# Fitting a minibinder to a DUF551 protein

The surface covered by this binder is mostly helical, with nonpolar side chains lying among charged and polar ones. It belongs to a DUF551 domain-containing protein from Acinetobacter baumannii. The binder has 66 residues and meets it mainly through a helix and two strands.

Target sequence: MDIELERKAFEEAIVETEAYEVMSEFCLGPLDRDENGKYEFNPTNLAFESWLERSKTNVWHSAKDQEPPLDTTVLICWEDAPEVEPEMDYMTCDEDLNHYWANFEKDAPSHWMPLPEPPKN

Starting binder: SDDDEVEVTKRLRLEDENGGYLDIVYKIIRRDNKPEVKAEYQTDPDDELGELANAIKELLRELINR

Here is the predicted structure of the unmutated complex.
Amino acid sequence: MDIELERKAFEEAIVETEAYEVMSEFCLGPLDRDENGKYEFNPTNLAFESWLERSKTNVWHSAKDQEPPLDTTVLICWEDAPEVEPEMDYMTCDEDLNHYWANFEKDAPSHWMPLPEPPKN
Amino acid sequence: SDDDEVEVTKRLRLEDENGGYLDIVYKIIRRDNKPEVKAEYQTDPDDELGELANAIKELLRELINR
Repeated sequence: MDIELERKAFEEAIVETEAYEVMSEFCLGPLDRDENGKYEFNPTNLAFESWLERSKTNVWHSAKDQEPPLDTTVLICWEDAPEVEPEMDYMTCDEDLNHYWANFEKDAPSHWMPLPEPPKN
Repeated sequence: SDDDEVEVTKRLRLEDENGGYLDIVYKIIRRDNKPEVKAEYQTDPDDELGELANAIKELLRELINR
């Protein structure tokens, strides 16, 4: 997991929330970070921690809300076809940097989730 | 029951410029299609910090339900 890629997704998500508007009344720069890379506004640190913890859970992410890491095999499914078993695919890009699903380019999945980590030995 | 399945506990102190503060414990409970965030105030909230604390509760709920 690339933590700065997750941070970019997190920041893009929270600025659209009503909660962020309230946070902005209490802090001029809720996303400002100190020299150590931590948010200066502690509520933002808490929110980011929760975002990261969710990203580690076995839950389906909406591909519309968050794209998977490129060139990384993930589980995929189609919410409008629940009888179809989950598949594996990866998102990649073409020469023009357009993102697409390698195996399901013309039938894009609605949701994805990370593969579980293998057993630890 | 499901009330026993607290997944995460987060602690936060909110401070104002006058030395006032609010200590909060957020309990994040994740069940299949029923995520929940509870806020437990450890100190007496004032109206201003209470509003911020509630906004953070709702934000956490939205983030775990994405």

Every structure and every shift in binding described here is computed, not measured. Each variant is made from, and compared with, the best design so far, called the incumbent.

## Variant 1

Q: What do K10R and R30Y in the binder's strands do alongside E51R in its helix?

A: Predicted binding is stronger, and this variant becomes the incumbent. Binder Glu51 sits near the like charge of target Glu25, whereas Arg51 forms a salt bridge with it. Tyr30 lies against target Glu53, replacing a faint contact with Arg54. Arg10 keeps target Leu46 and Glu49 as partners but loses the bridge to Glu53. Turning repulsion into attraction plausibly helps, though no change is isolated.

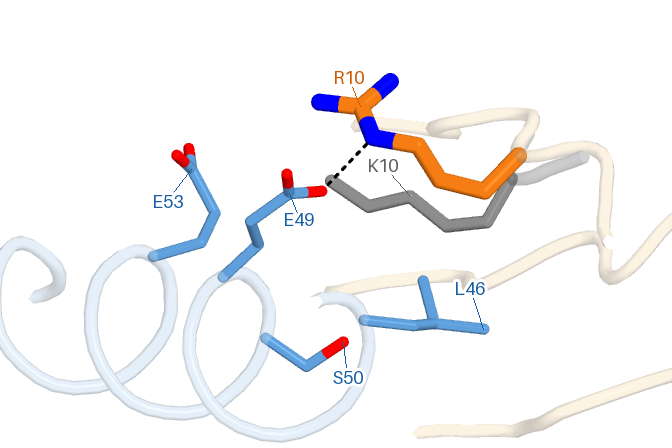
K10R, with the old side chain gray, the new one orange, and target Leu46, Glu49, Ser50 and Glu53 blue. Here and below, any dashes link polar atoms that lie close in one sampled model; the text goes by what most predictions agree on, which may be fewer bonds.

## Variant 2

Q: How does the incumbent respond to L12I, R51F and L52S?

A: Predicted affinity decreases sharply, and no reliable complex emerges. Phenylalanine cannot keep the salt bridge to target Glu25, and serine offers little to target Met23 and Phe26, which binder Leu52 covers. Either loss, or the altered branching beside target Pro43, could matter.

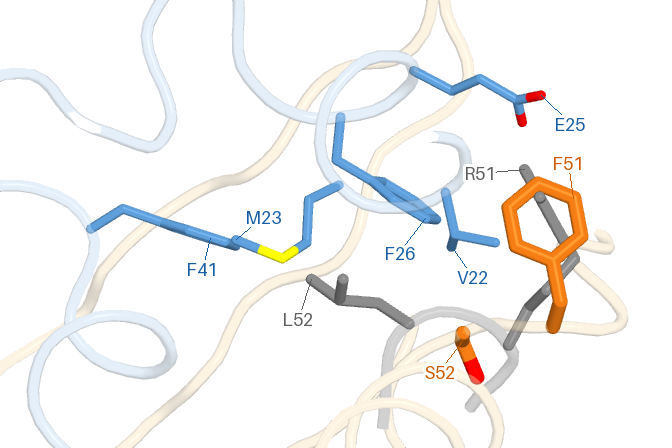
L52S and R51F with target Val22, Met23, Glu25, Phe26 and Phe41.

## Variant 3

Q: What follows from R10Q, L49V and L63M?

A: The calculation strongly disfavors them. Neutral Gln10 still touches target Leu46 but gives up the Glu49 salt bridge. Val49 loses a light contact with target Phe26, and Met63 trades target Ile14 for Ser50. Lost charge pairing and an altered nonpolar fit may both contribute.

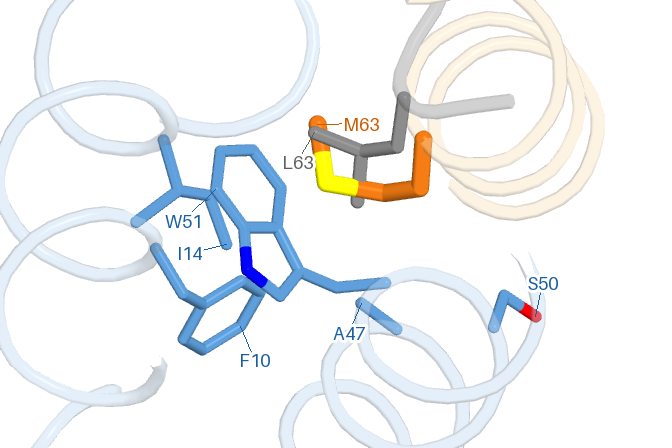
L63M among target Phe10, Ile14, Ala47, Ser50 and Trp51.

## Variant 4

Q: What does D47P do in the binder's helix?

A: Predicted binding is much weaker. Neither residue makes a lasting target contact, and the strands even gain some, so contacts do not explain it. Proline restricts the backbone and may disturb the local helix geometry.

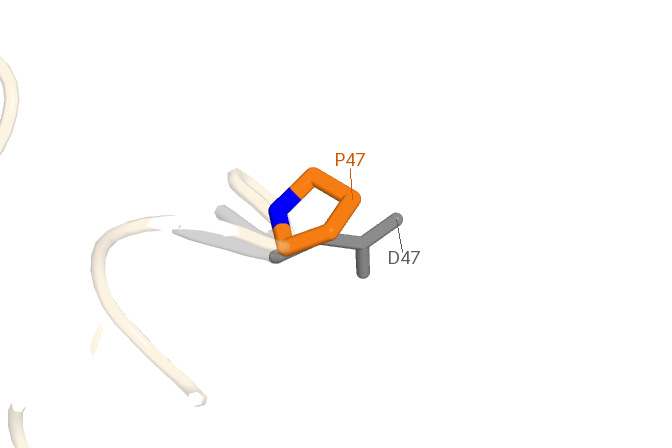
D47P, with no target residue near enough to draw.

## Variant 5

Q: How do R10I, A55L and L59I fare together?

A: They are heavily disfavored by the calculation, which cannot place the binder with confidence. Ile10 cannot pair with target Glu49. Leu55 may crowd target Ala19 and Val22, where alanine fits, and Ile59 changes the shape presented to target Thr17 and Ala19.

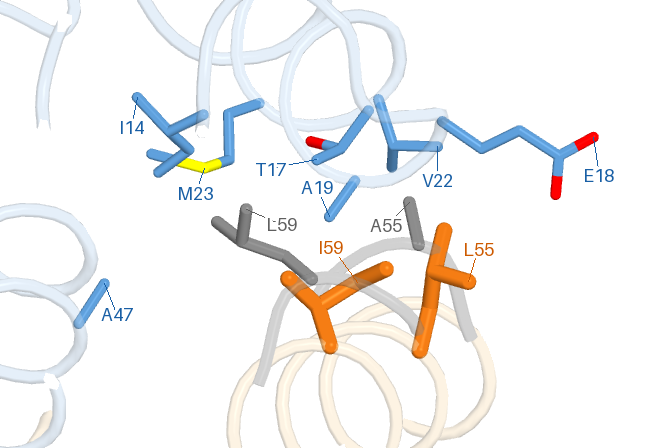
L59I and A55L near target Thr17, Ala19, Val22 and Met23.

## Variant 6

Q: What is the effect of L14H, L52F and N65M?

A: Predicted affinity decreases greatly. Phe52 keeps target Phe26 but leaves Met23 for Phe41 and Pro43. His14 only grazes the target, and Met65 makes no stable contact. Binder Leu63, Ile64 and Arg66 each lose an interaction, suggesting that the helix sits differently, perhaps because of the larger ring.

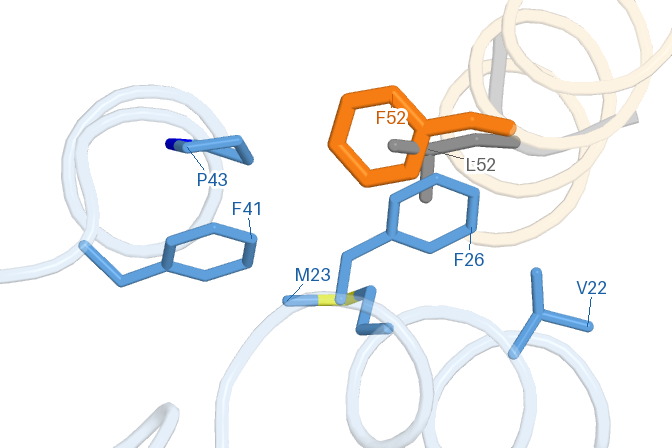
L52F beside target Met23, Phe26, Phe41 and Pro43.

## Variant 7

Q: What happens with P35L, in a binder loop?

A: Predicted binding is weaker. Leu35 reaches target Arg54, which proline does not, but binder Arg66 loses its packing against target Trp51 and its hydrogen bond to Ser55. Proline may hold the loop in a useful shape.

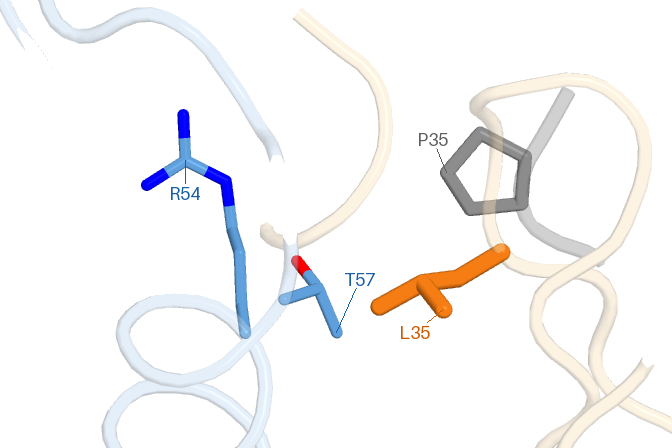
P35L with target Arg54 and Thr57.

## Variant 8

Q: How does L49F, next to target Phe26, affect the design?

A: It brings a large decrease in predicted affinity. Binder Leu49 only brushes that ring, while Phe49 rests against it. The added contact does not account for the result, and shows that touching more of the target need not help.

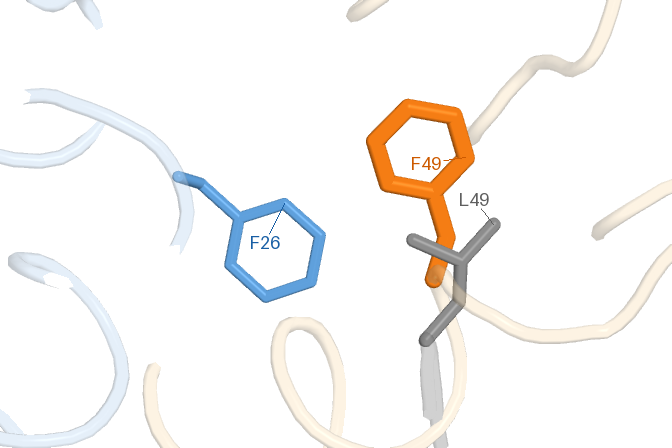
L49F beside target Phe26.

## Variant 9

Q: What comes of combining Y30L, L49M and A55S?

A: The combination is disfavored by the calculation. Binder position 30 exchanges target Glu53 for Thr57, Met49 meets target Phe26, and binder Arg66 loses contacts. Ser55 keeps alanine's partners, target Ala19 and Val22, but its hydroxyl may be poorly suited to such nonpolar neighbors.

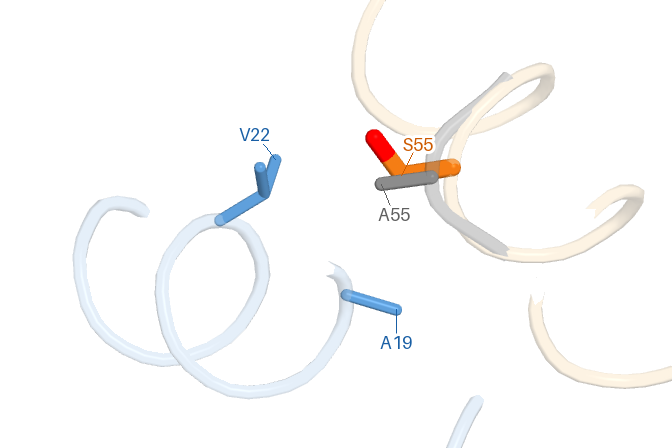
A55S against target Ala19 and Val22.

## Variant 10

Q: What does the helix change L59P bring?

A: Predicted binding is far weaker, and the binder shifts on the target. Pro59 touches target Glu18 and Ala19 instead of Thr17 and Ala19, while binder Leu63 loses target Ala47. Proline lacks the backbone hydrogen that helical bonding needs, so distortion is a likely cause.

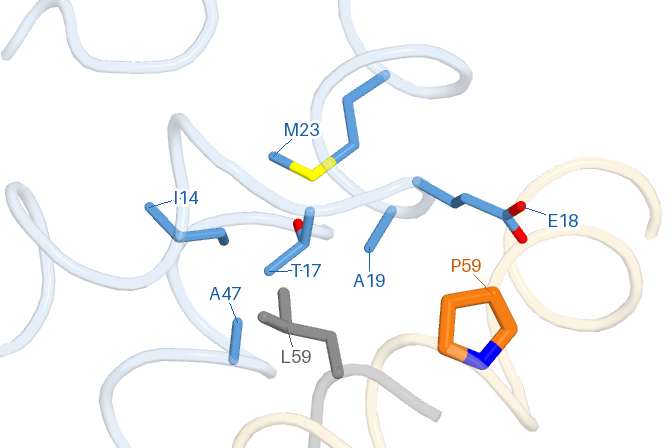
L59P near target Thr17, Glu18 and Ala19.

## Variant 11

Q: Where do L52Y, E62D and L63R lead?

A: Predicted affinity decreases steeply, leaving no dependable binding arrangement. Binder Leu63 nestles among target Phe10, Ile14, Ala47 and Trp51, where burying arginine's charge would probably be costly. Tyr52 also adds bulk near target Met23 and Phe26, so the cause remains uncertain.

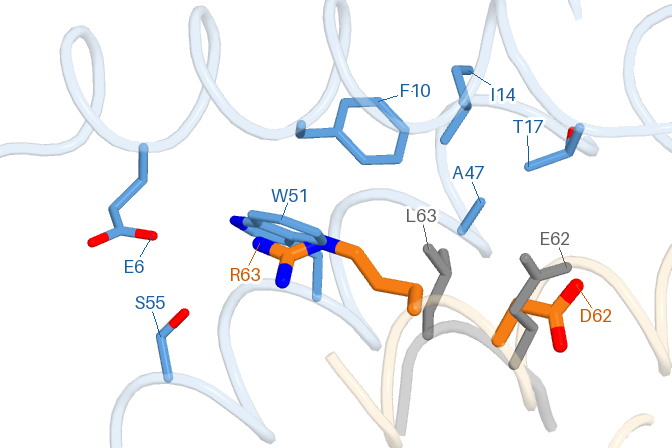
L63R and E62D, overlaid on the earlier design's pose, with target Phe10, Ile14, Thr17 and Trp51.

## Variant 12

Q: What happens when the helix receives I56L?

A: Predicted binding is essentially unchanged, and the incumbent stays. Both side chains contact target Pro43. They share size and nonpolar character, which seem to matter more here than branching.

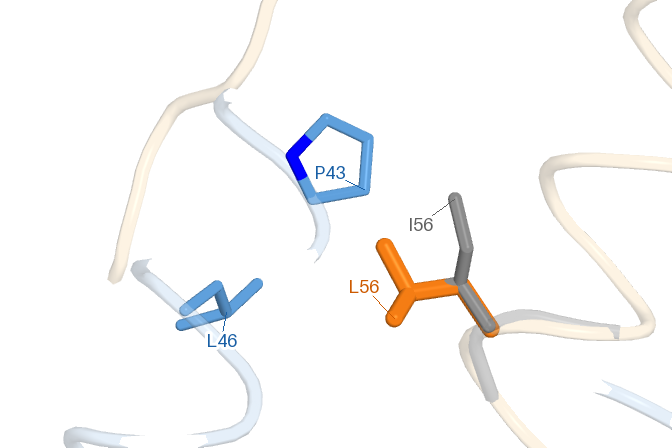
I56L with target Pro43 and Leu46.

## Variant 13

Q: And I56Y, at the same position?

A: This change is strongly disfavored by the calculation. Tyr56 keeps target Pro43, reaches Ala47 and hydrogen bonds to the backbone of both. However, binder Arg10 and Leu60 lose target Leu46, and Leu60 also loses Ala47. The ring appears to gain its contacts at its neighbors' expense.

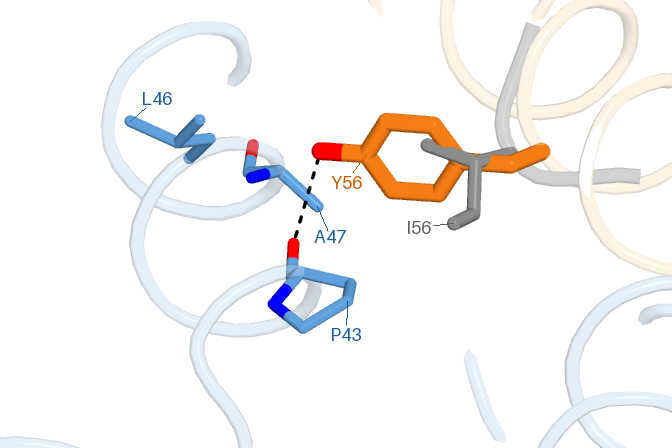
I56Y with target Pro43, Leu46 and Ala47.

## Variant 14

Q: How do L60N, E62S and I64M play out?

A: Predicted binding is much weaker. Asn60 hydrogen bonds to target Ser50 but loses Ala47, and Ser62 drops a faint contact with target Thr17. Met64 meets target Ser50 and Glu53 without the backbone hydrogen bond to Arg54. The new polar bond may not repay these losses.

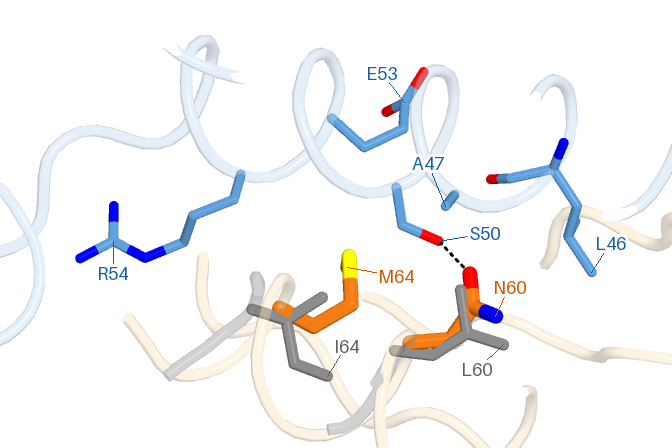
L60N and I64M near target Leu46, Ala47, Ser50, Glu53 and Arg54.

## Variant 15

Q: What results from L49Y?

A: Predicted affinity decreases markedly. Tyr49 contacts target Phe26 more fully than leucine does, while binder Leu63 loses target Ile14. Together with L49F, this suggests that aromatic rings suit the position poorly, though the mechanism is unclear.

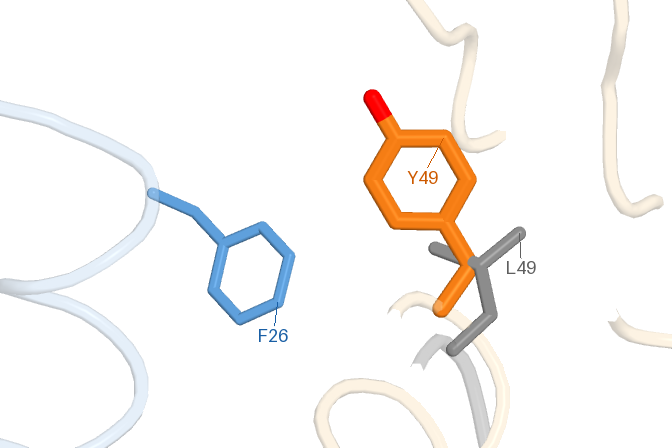
L49Y beside target Phe26.

## Variant 16

Q: What does I64V do near the end of the helix?

A: Predicted affinity holds about level, and the change is not kept. Binder Leu60 loses target Ala47, but the hydrogen bond from position 64 to target Arg54 survives. It comes from the backbone, which may explain why a shorter side chain serves.

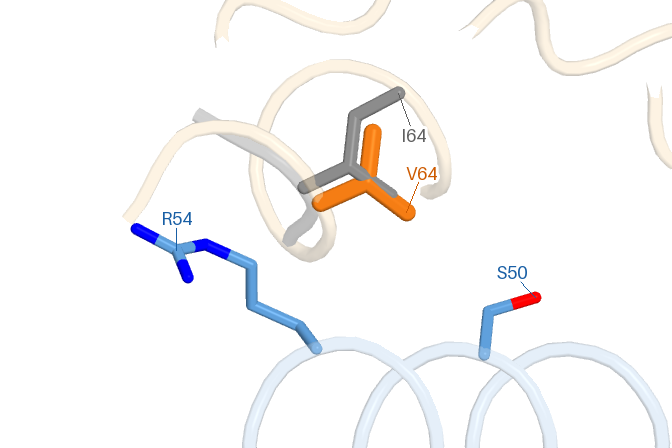
I64V with target Ser50 and Arg54, the old binder overlaid on the new pose.

## Variant 17

Q: How does the design take L12N, L52A and A55E?

A: The calculation disfavors them severely and finds no trustworthy placement. Asn12 and Ala52 withdraw nonpolar surface from target Pro43, Met23 and Phe26, while Glu55 brings charge toward target Ala19 and Val22. Any of these could undermine the fit.

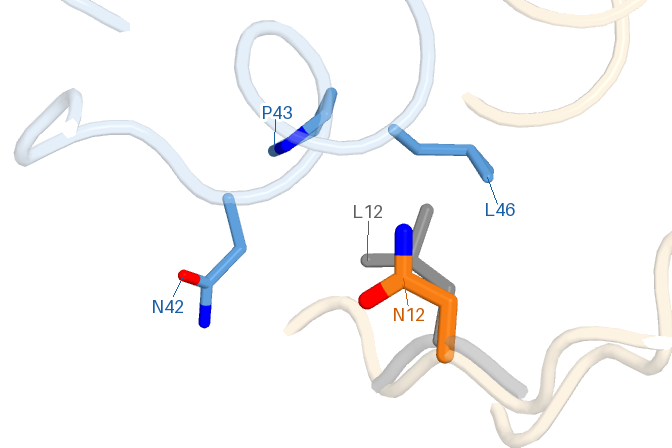
L12N, overlaid on the earlier design's pose, with target Asn42, Pro43 and Leu46.

## Variant 18

Q: What does L12M do in the first strand?

A: Predicted affinity increases, making this the incumbent. Binder Leu12 touches target Asn42 and Pro43, whereas Met12 spans Pro43 and Leu46. Binder Asp16, Ile28 and Arg51 gain target Phe26, Leu46 and Val22 respectively, although Leu63 loses target Ile14. The longer, flexible side chain may seat the strands better on this nonpolar patch.

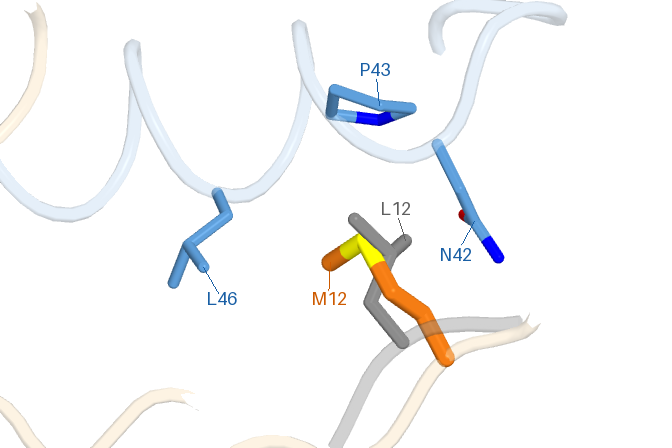
L12M with target Asn42, Pro43 and Leu46.

## What this target wants

The best design carries K10R, L12M, R30Y and E51R. Its interface is modelled with confidence, and its predicted binding is far stronger than that of the start.

Final binder: SDDDEVEVTRRMRLEDENGGYLDIVYKIIYRDNKPEVKAEYQTDPDDELGRLANAIKELLRELINR

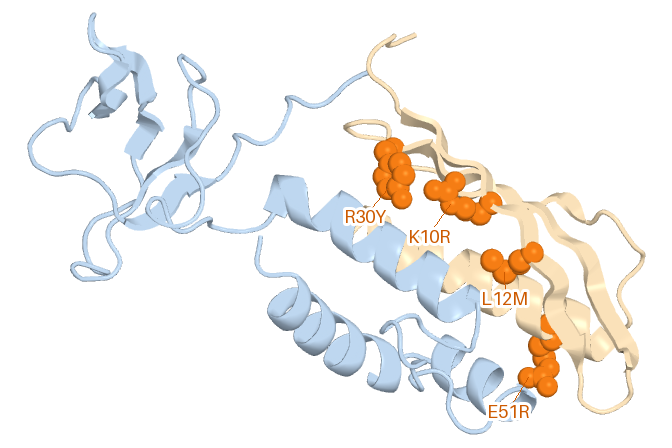
The final complex, with the target pale blue, the binder pale orange and the side chains that differ from the start as orange spheres.

The predictions favor a nonpolar helix face with closely matched sizes. Binder Leu52 covers target Met23 and Phe26, small Ala55 and Leu59 meet target Ala19, and isoleucine or leucine at 56 meets target Pro43. Binder Leu60 lies over target Leu46 and Ala47, and Leu63 against target Phe10 and Trp51.

Around that face, they favor methionine at binder position 12 and, as a group, Arg10 and Arg51 opposite target Glu49 and Glu25, with Tyr30 by target Glu53. Binder Arg66, never varied, hydrogen bonds to target Trp51, Arg54 and Ser55.

They disfavor proline in the helix, aromatic rings at binder positions 49 and 56, and leucine in place of the loop's Pro35. Polar or charged residues on the nonpolar face also look best avoided, though that evidence comes only from combined changes.